Design review of a minibinder against a bacterial MIP18 family-like domain-containing protein

Target sequence: MTDKNIDETKTIPSEEEIKNVLMAVEDPEIHINIIDLGLIYKIERDEINHQVSVDMTLTTPACPYGPQLLGQTHAILARLPNVKDVKINTVWSPKWDPRVHASESAQMMLGLI

Starting binder sequence: SAKQIRKMYENFIIAMVAALREGDFKAFAFFLKQFLQFMPDEPEYQKEAVRILKEEIKKLSEEDKKRLAKVAEKKSADDPALREMFKKILR

Co-folded model of the target and the binder:
Amino acid sequence: MTDKNIDETKTIPSEEEIKNVLMAVEDPEIHINIIDLGLIYKIERDEINHQVSVDMTLTTPACPYGPQLLGQTHAILARLPNVKDVKINTVWSPKWDPRVHASESAQMMLGLI
Amino acid sequence: SAKQIRKMYENFIIAMVAALREGDFKAFAFFLKQFLQFMPDEPEYQKEAVRILKEEIKKLSEEDKKRLAKVAEKKSADDPALREMFKKILR
């Protein structure tokens, strides 16, 4: 069990730092990280409440591994320094489209280009 | 497919029960909220979840039940569906 010390006078991690840690979270069937797949639509930082909020989608609404992916995302963000609270909003609009949302390297790995 | 949806439900239950047993009530509220968002039109799964979660909550100490109730109030303040589910399982 990990105790977490929050220094309310210090800032939470930057959006870039948040994206970097999220690159460790991979879709368990595709084995490409959720940033490169384009599954993170929005990152919001609330410095007053020390909160990180993300809008996240899945490759399909019926993915049986959705709980695992959501849990890994929540856990990695919850371990960030000076973060009191993590909100993950699952969103379905726009519909995930790898040709639009995935990075160029992810599209190559998926065989789309 | 019906098999994929059943598996997703099972994975939510596993995550929620584990969170309760570990005393991680913020994680529990997180998974409960996600469960409701992913399965809003599955009343039979919601009924089964209520039964399972009530049984697990009964096993908690009185101190942990108070901690859970406090987390539930805070996390469901702006979420009526989550608030109603917490009422069902904490009753």
């Amino acid at each position: 069990m990990t105790d977490k010390n929050i220094d309310e006078t210090k800032t939470i991690p930057s959006e870039e730092e948040i994206k970097n840690v999220l690159m460790a979270v991979e879709d368990p069937e595709i084995h490409i990280n959720i940033i490169d797949l384009g599954l993170i639509y929005k990152i919001e930082r609330d410095e007053i409440n020390h909160q990180v909020s993300v809008d996240m989608t899945l490759t399909t609404p019926a993915c049986p591994y959705g709980p695992q992916l959501l849990g890994q995302t929540h856990a990695i963000l919850a371990r960030l320094p000076n973060v009191k609270d993590v909100k993950i909003n699952t969103v379905w609009s726009p519909k995930w489209d790898p040709r639009v949302h995935a990075s160029e390297s992810a599209q190559m790995m998926l065989g789309l280009i | 497919s019906a098999k994929q949806i059943r598996k997703m439900y099972e994975n939510f239950i596993i995550a929620m029960v584990a969170a309760l047993r570990e005393g991680d009530f913020k994680a529990f509220a997180f998974f409960l909220k996600q469960f409701l968002q992913f399965m809003p039109d599955e009343p039979e799964y919601q009924k089964e979840a209520v039964r399972i979660l009530k049984e697990e909550i009964k096993k908690l100490s009185e101190e942990d039940k108070k901690r859970l109730a406090k987390v539930a109030e805070k996390k469901s303040a702006d979420d009526p569906a989550l608030r109603e589910m917490f009422k069902k399982i904490l009753r």

All structures and effects on binding described here were computed, and none has been tested by experiment.

Round 1. Binder phenylalanine 12 was changed to valine and phenylalanine 38 to methionine. Phe12, in helix 1, had rested on target Pro67, and Phe38, in helix 2, on target Leu58, Leu70, Thr90 and Trp92. The variant was a poorer predicted binder, and the starting design remained the current lead. No reliable binding position emerged. Losing either ring may have left hydrophobic surface uncovered, but the effects could not be separated.

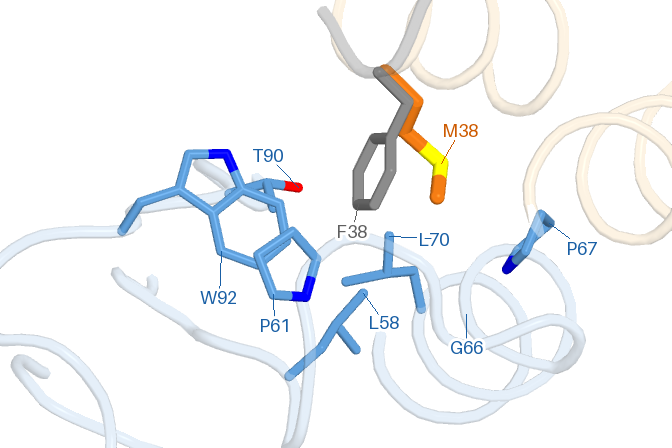
Phenylalanine 38 to methionine near target Leu58, Leu70, Thr90 and Trp92, with the old side chain gray, the new one orange and target residues blue. Each close-up shows one of several predicted models, with close polar atoms joined by dashes; only those that persist from model to model count as bonds in the text.

Round 2. Binder phenylalanine 30, which lay in helix 2 against target Leu70, His74 and Ile88, became tyrosine. This gave a poorer predicted binder, and the current lead was unchanged. The complex could not be modeled with confidence. Tyrosine adds only a hydroxyl, so this largely hydrophobic patch may have lacked room or a hydrogen-bond partner for it.

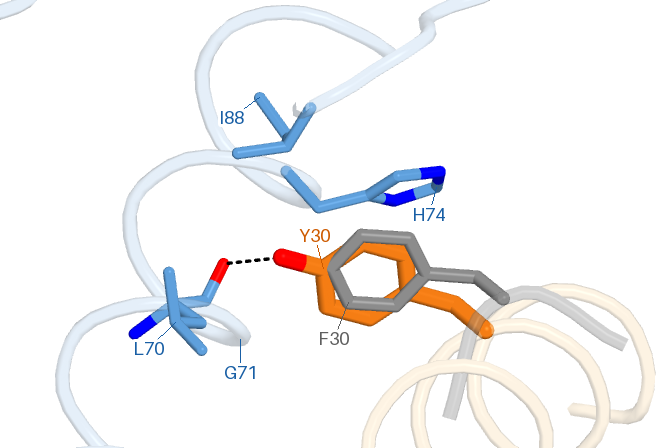
Phenylalanine 30 to tyrosine beside target Leu70, Gly71, His74 and Ile88.

Round 3. Phenylalanine 31 in binder helix 2, previously against target Gly71, was changed to leucine. The result was a far better predicted binder and became the current lead. Leu31 only grazed target Pro67 and Gly71. Binder Lys26 gained a hydrogen bond to the backbone of target Lys84, while binder Gln34 lost its bond to the backbone of target Ile88. Glycine lets a partner approach closely, so the smaller leucine may have allowed helix 2 to settle where the ring had held it off.

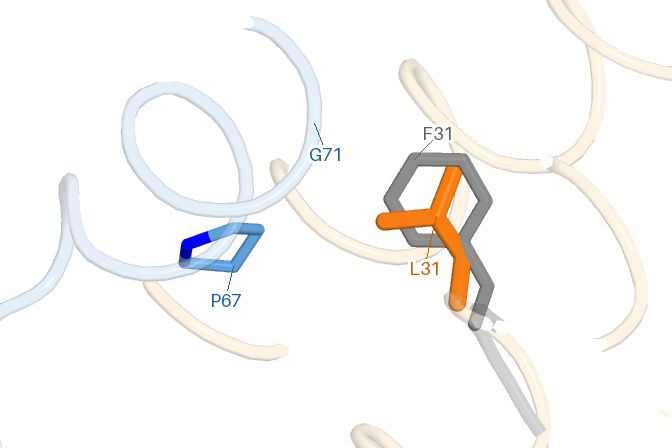
Phenylalanine 31 to leucine facing target Pro67 and Gly71.

Round 4. Binder phenylalanine 30 to tyrosine was tried again, now alongside Leu31, with Phe30 still covering target Leu70, His74 and Ile88. It made a far poorer predicted binder than the current lead and was dropped. Once more the binder had no dependable placement, suggesting that a smaller neighbor had not made the hydroxyl acceptable.

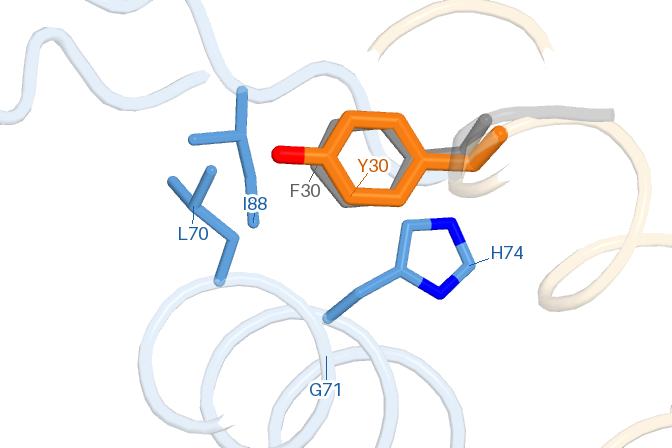
Phenylalanine 30 to tyrosine among target Leu70, Gly71, His74 and Ile88.

Round 5. Binder methionine 8 was changed to valine, phenylalanine 12 to alanine and lysine 26 to glycine. Met8 had touched target Pro64 and Pro67, Phe12 had shared Pro67, and Lys26 had bonded to the backbone of target Lys84. A far poorer predicted binder resulted and was discarded. Its position on the target was unresolved. Shorter side chains may have uncovered the prolines, and glycine could have loosened helix 2.

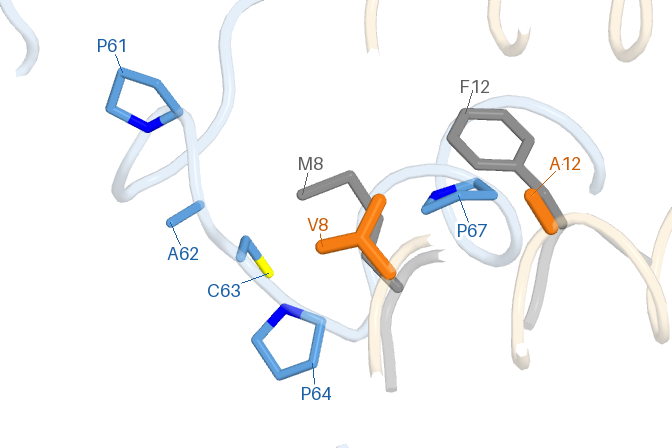
Methionine 8 to valine and phenylalanine 12 to alanine near target Ala62, Pro64 and Pro67.

Round 6. Binder isoleucine 14 in helix 1 became proline, and leucine 90 in helix 5 became methionine. Neither had made lasting contact with the target. The current lead stayed, as this was a far poorer predicted binder. No convincing complex formed. Proline cannot donate the backbone hydrogen bond a helix needs, so distortion of helix 1 was the likelier cause, though it was not tested alone.

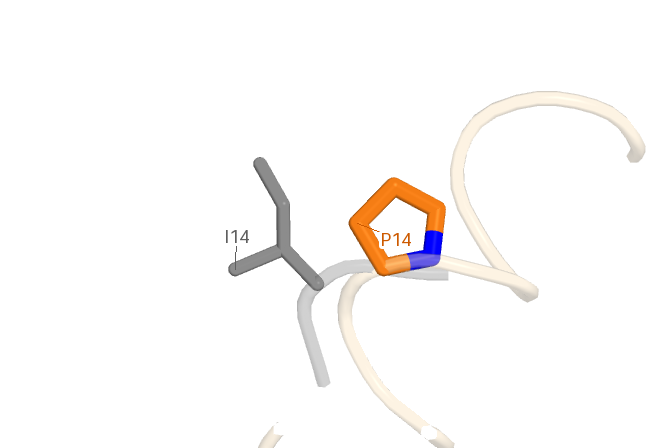
Isoleucine 14 to proline, with no target residue near enough to draw.

Round 7. Binder alanine 15 was changed to leucine, aspartate 64 to asparagine and alanine 81 to lysine, in helices 1, 4 and 5 respectively. None had consistently touched the target. Together they produced a better predicted binder, which took over as the current lead. Leu15 reached target Pro67 and Gln68, and binder Asn11 now lay against that glutamine and hydrogen-bonded to it. Binder Asn64 and Lys81 stayed clear of the interface. Wider coverage by helix 1 was a plausible explanation, although the leucine's contribution was not isolated.

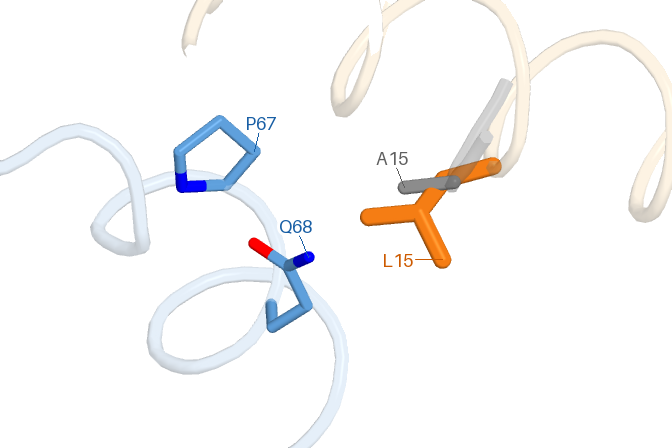
Alanine 15 to leucine beside target Pro67 and Gln68.

Round 8. Lysine 7 in binder helix 1, which leaned on target Pro64 and Tyr65, became arginine. The variant was a comparable predicted binder and was not adopted. Arg7 kept Pro64 but left Tyr65, and binder Met8 lost a contact with target Ala62. Both side chains are long and positive, and either apparently served at this position.

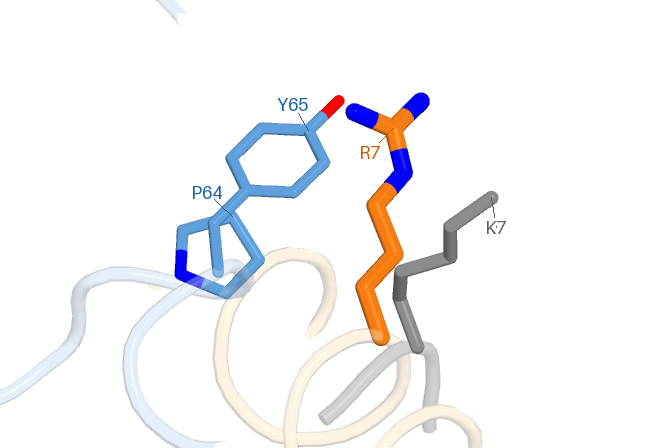
Lysine 7 to arginine next to target Pro64 and Tyr65.

Round 9. Binder leucine 15 was changed to alanine, lysine 26 to methionine and phenylalanine 30 to histidine. Leu15 had covered target Pro67 and Gln68, Lys26 had bonded to the target Lys84 backbone, and Phe30 had met target Leu70, His74 and Ile88. This far poorer predicted binder did not replace the current lead. Its placement was uncertain. Lost leucine packing, a missing hydrogen-bond donor and a more polar ring could each have contributed.

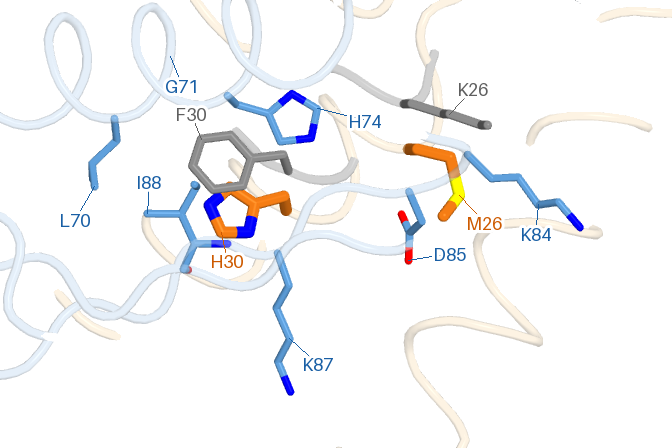
Phenylalanine 30 to histidine and lysine 26 to methionine near target Leu70, His74, Lys84 and Ile88.

Round 10. Binder lysine 7 became leucine, phenylalanine 12 became tyrosine and alanine 27 became serine. Lys7 had touched target Pro64 and Tyr65, Phe12 had sat on target Pro67, and Ala27, in helix 2, had skimmed target His74. The combination was a far poorer predicted binder and was set aside. Leu7 kept only Pro64, Tyr12 and Ser27 matched their predecessors' contacts, and binder Phe38 lost target Leu58. These modest differences did not explain so large a decline.

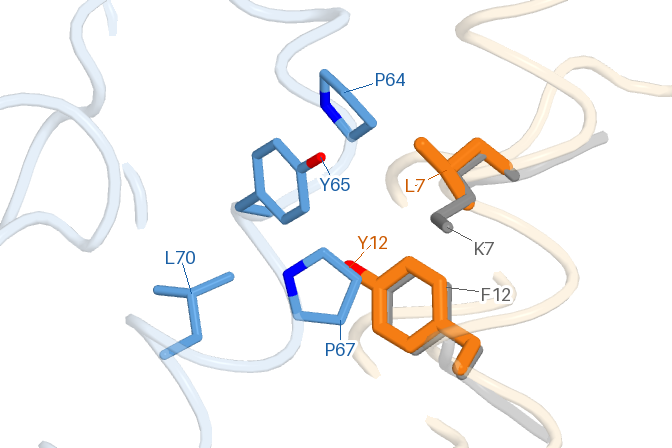
Lysine 7 to leucine and phenylalanine 12 to tyrosine by target Pro64, Tyr65 and Pro67.

Round 11. Binder asparagine 11 was changed to serine and alanine 27 to phenylalanine. Asn11 had hydrogen-bonded to target Gln68 and the Pro64 backbone while lying against Pro67 and Gln68, whereas Ala27 had only brushed target His74. What came out was a far poorer predicted binder, so the current lead stood. Ser11 kept the hydrogen bonds but no longer packed against Gln68, and Phe27 pressed on target Gly71 and His74. Binder Gln34 regained its bond to the target Ile88 backbone, while binder Gln4 and Met8 lost target Pro64 and Ala62 respectively. The rigid ring may have shifted the binder, or serine may have been too small.

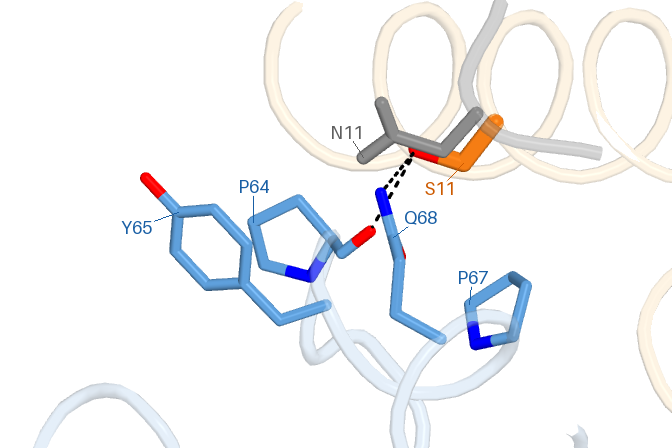
Asparagine 11 to serine beside target Pro64, Tyr65, Pro67 and Gln68.

Round 12. Binder phenylalanine 12, on target Pro67, became methionine, and phenylalanine 30, on target Leu70, His74 and Ile88, became glutamate. The pair yielded a far poorer predicted binder and was not kept. Modeling found no trustworthy arrangement. Burying a carboxylate against leucine and isoleucine would be costly, though the change at position 12 may also have mattered.

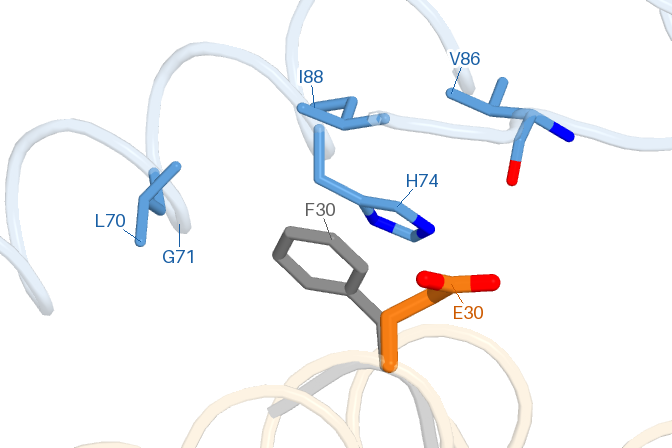
Phenylalanine 30 to glutamate, overlaid on the earlier design's pose, near target Leu70, His74 and Ile88.

Round 13. Binder alanine 27, just within reach of target His74, was changed to lysine. The variant was neither a better nor a poorer predicted binder to any clear degree, and the current lead was retained. Lys27 lay against target Gly71, and binder Gln4 lost target Pro64. The site evidently had room for a long, flexible side chain, with no net benefit from this one.

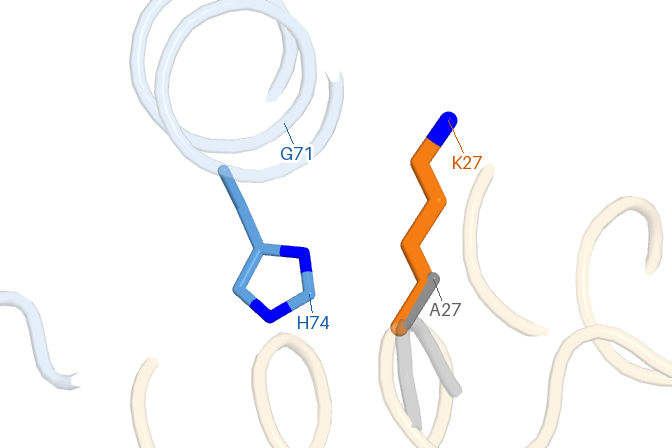
Alanine 27 to lysine opposite target Gly71 and His74.

Round 14. Binder phenylalanine 30 became leucine and glutamine 34 became lysine. Phe30 had covered target Leu70, His74 and Ile88, while Gln34, a helical turn away, had touched Leu70 and hydrogen-bonded to target Thr90. The design was a far poorer predicted binder and went no further. It lacked a well-defined binding position. Leucine may have filled the patch less completely, and lysine may have brought an unpaired charge into the interface.

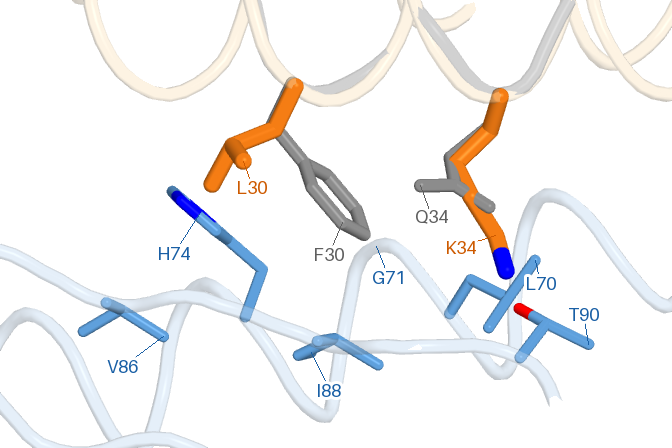
Phenylalanine 30 to leucine and glutamine 34 to lysine, overlaid on the earlier design's pose, near target Leu70, His74, Ile88 and Thr90.

Round 15. In binder helix 2, alanine 27 was changed to leucine and lysine 33 to serine. Ala27 had grazed target His74, and Lys33 had had no regular target contact. These changes made a better predicted binder, which became the current lead. Leu27 settled against His74, Ser33 stayed off the target, and binder Gln37 gained a hydrogen bond to the target Thr90 backbone. Leucine may have suited the histidine ring, or shortening residue 33 may have freed Gln37, and neither was tested separately.

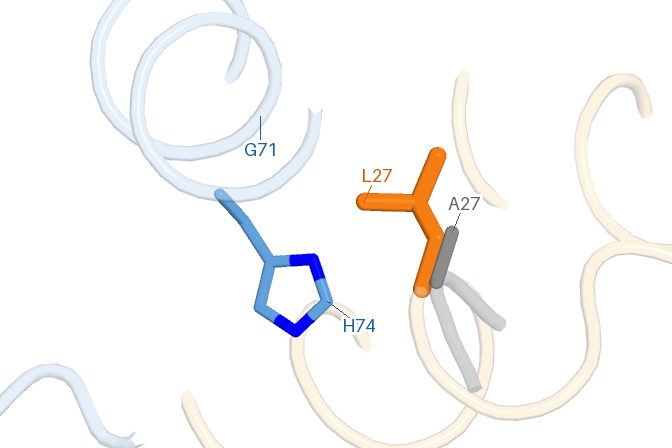
Alanine 27 to leucine opposite target Gly71 and His74.

Round 16. Binder glutamine 4 became tryptophan, leucine 27 became glutamine and phenylalanine 30 became isoleucine. Gln4, in helix 1, had lightly touched target Ala62 and Pro64, Leu27 had rested on target His74, and Phe30 had spanned target Leu70, His74 and Ile88. Compared with the current lead this was a far poorer predicted binder, and it was rejected. No credible complex was obtained. Weaker hydrophobic coverage around His74 was a plausible cause, though the bulky tryptophan could have contributed.

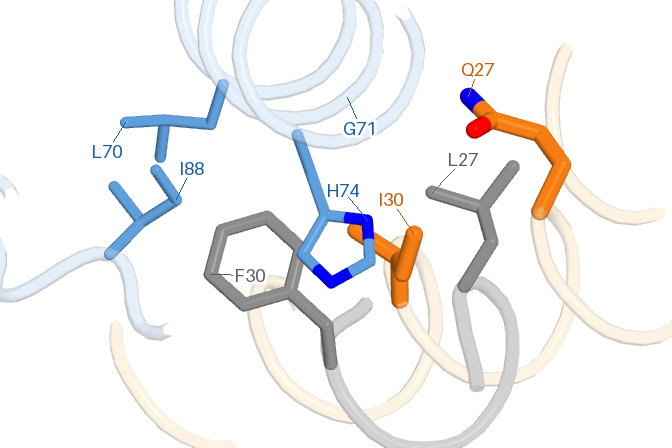
Phenylalanine 30 to isoleucine and leucine 27 to glutamine near target Leu70, Gly71, His74 and Ile88.

The best design was that of round 15, a far better predicted binder than the start, with a confidently modeled interface. It carried Leu31 from round 3, Leu15, Asn64 and Lys81 from round 7, and Leu27 and Ser33 from round 15.

Final binder sequence: SAKQIRKMYENFIILMVAALREGDFKLFAFLLSQFLQFMPDEPEYQKEAVRILKEEIKKLSEENKKRLAKVAEKKSADDPKLREMFKKILR

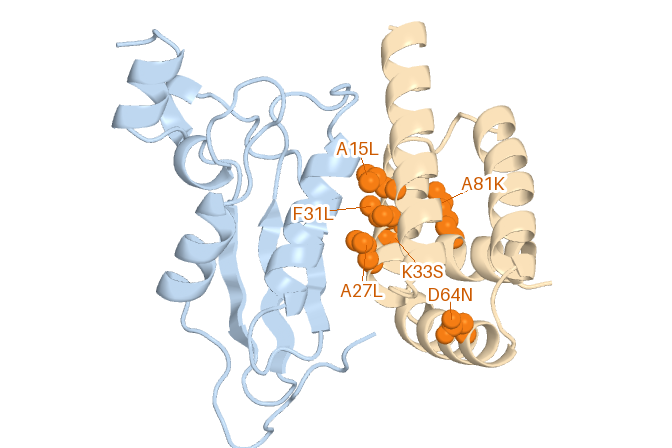
The final complex, with the target pale blue, the binder pale orange and side chains that differ from the start as orange spheres.

The predictions favored a hydrophobic face built from two binder helices. On helix 2, binder Phe30 covered target Leu70, His74 and Ile88, and binder Phe38 covered target Leu58, Leu70, Thr90 and Trp92. Every design that replaced Phe30 was a poorer predicted binder, although only tyrosine was tried alone. The clearest gain came from leucine in place of phenylalanine at binder position 31, opposite target Gly71. Leucine at binder position 27, against target His74, was part of another improvement.

On helix 1, the predictions favored binder Met8, Phe12 and Leu15 over the target's proline-rich stretch around Pro64 and Pro67, with binder Asn11 hydrogen-bonding to target Gln68 and the Pro64 backbone. These preferences all rested on combined changes. Binder position 7 accepted lysine or arginine.

Polar contacts completed the modeled interface: binder Lys26 with the target Lys84 backbone, binder Gln34 and Gln37 with target Thr90, and a salt bridge, never varied, from binder Lys75 to target Asp85. The predictions argued against polar groups at binder position 30 and an aromatic ring at 31, and more tentatively against replacing Phe12 or Phe38 or putting proline in helix 1.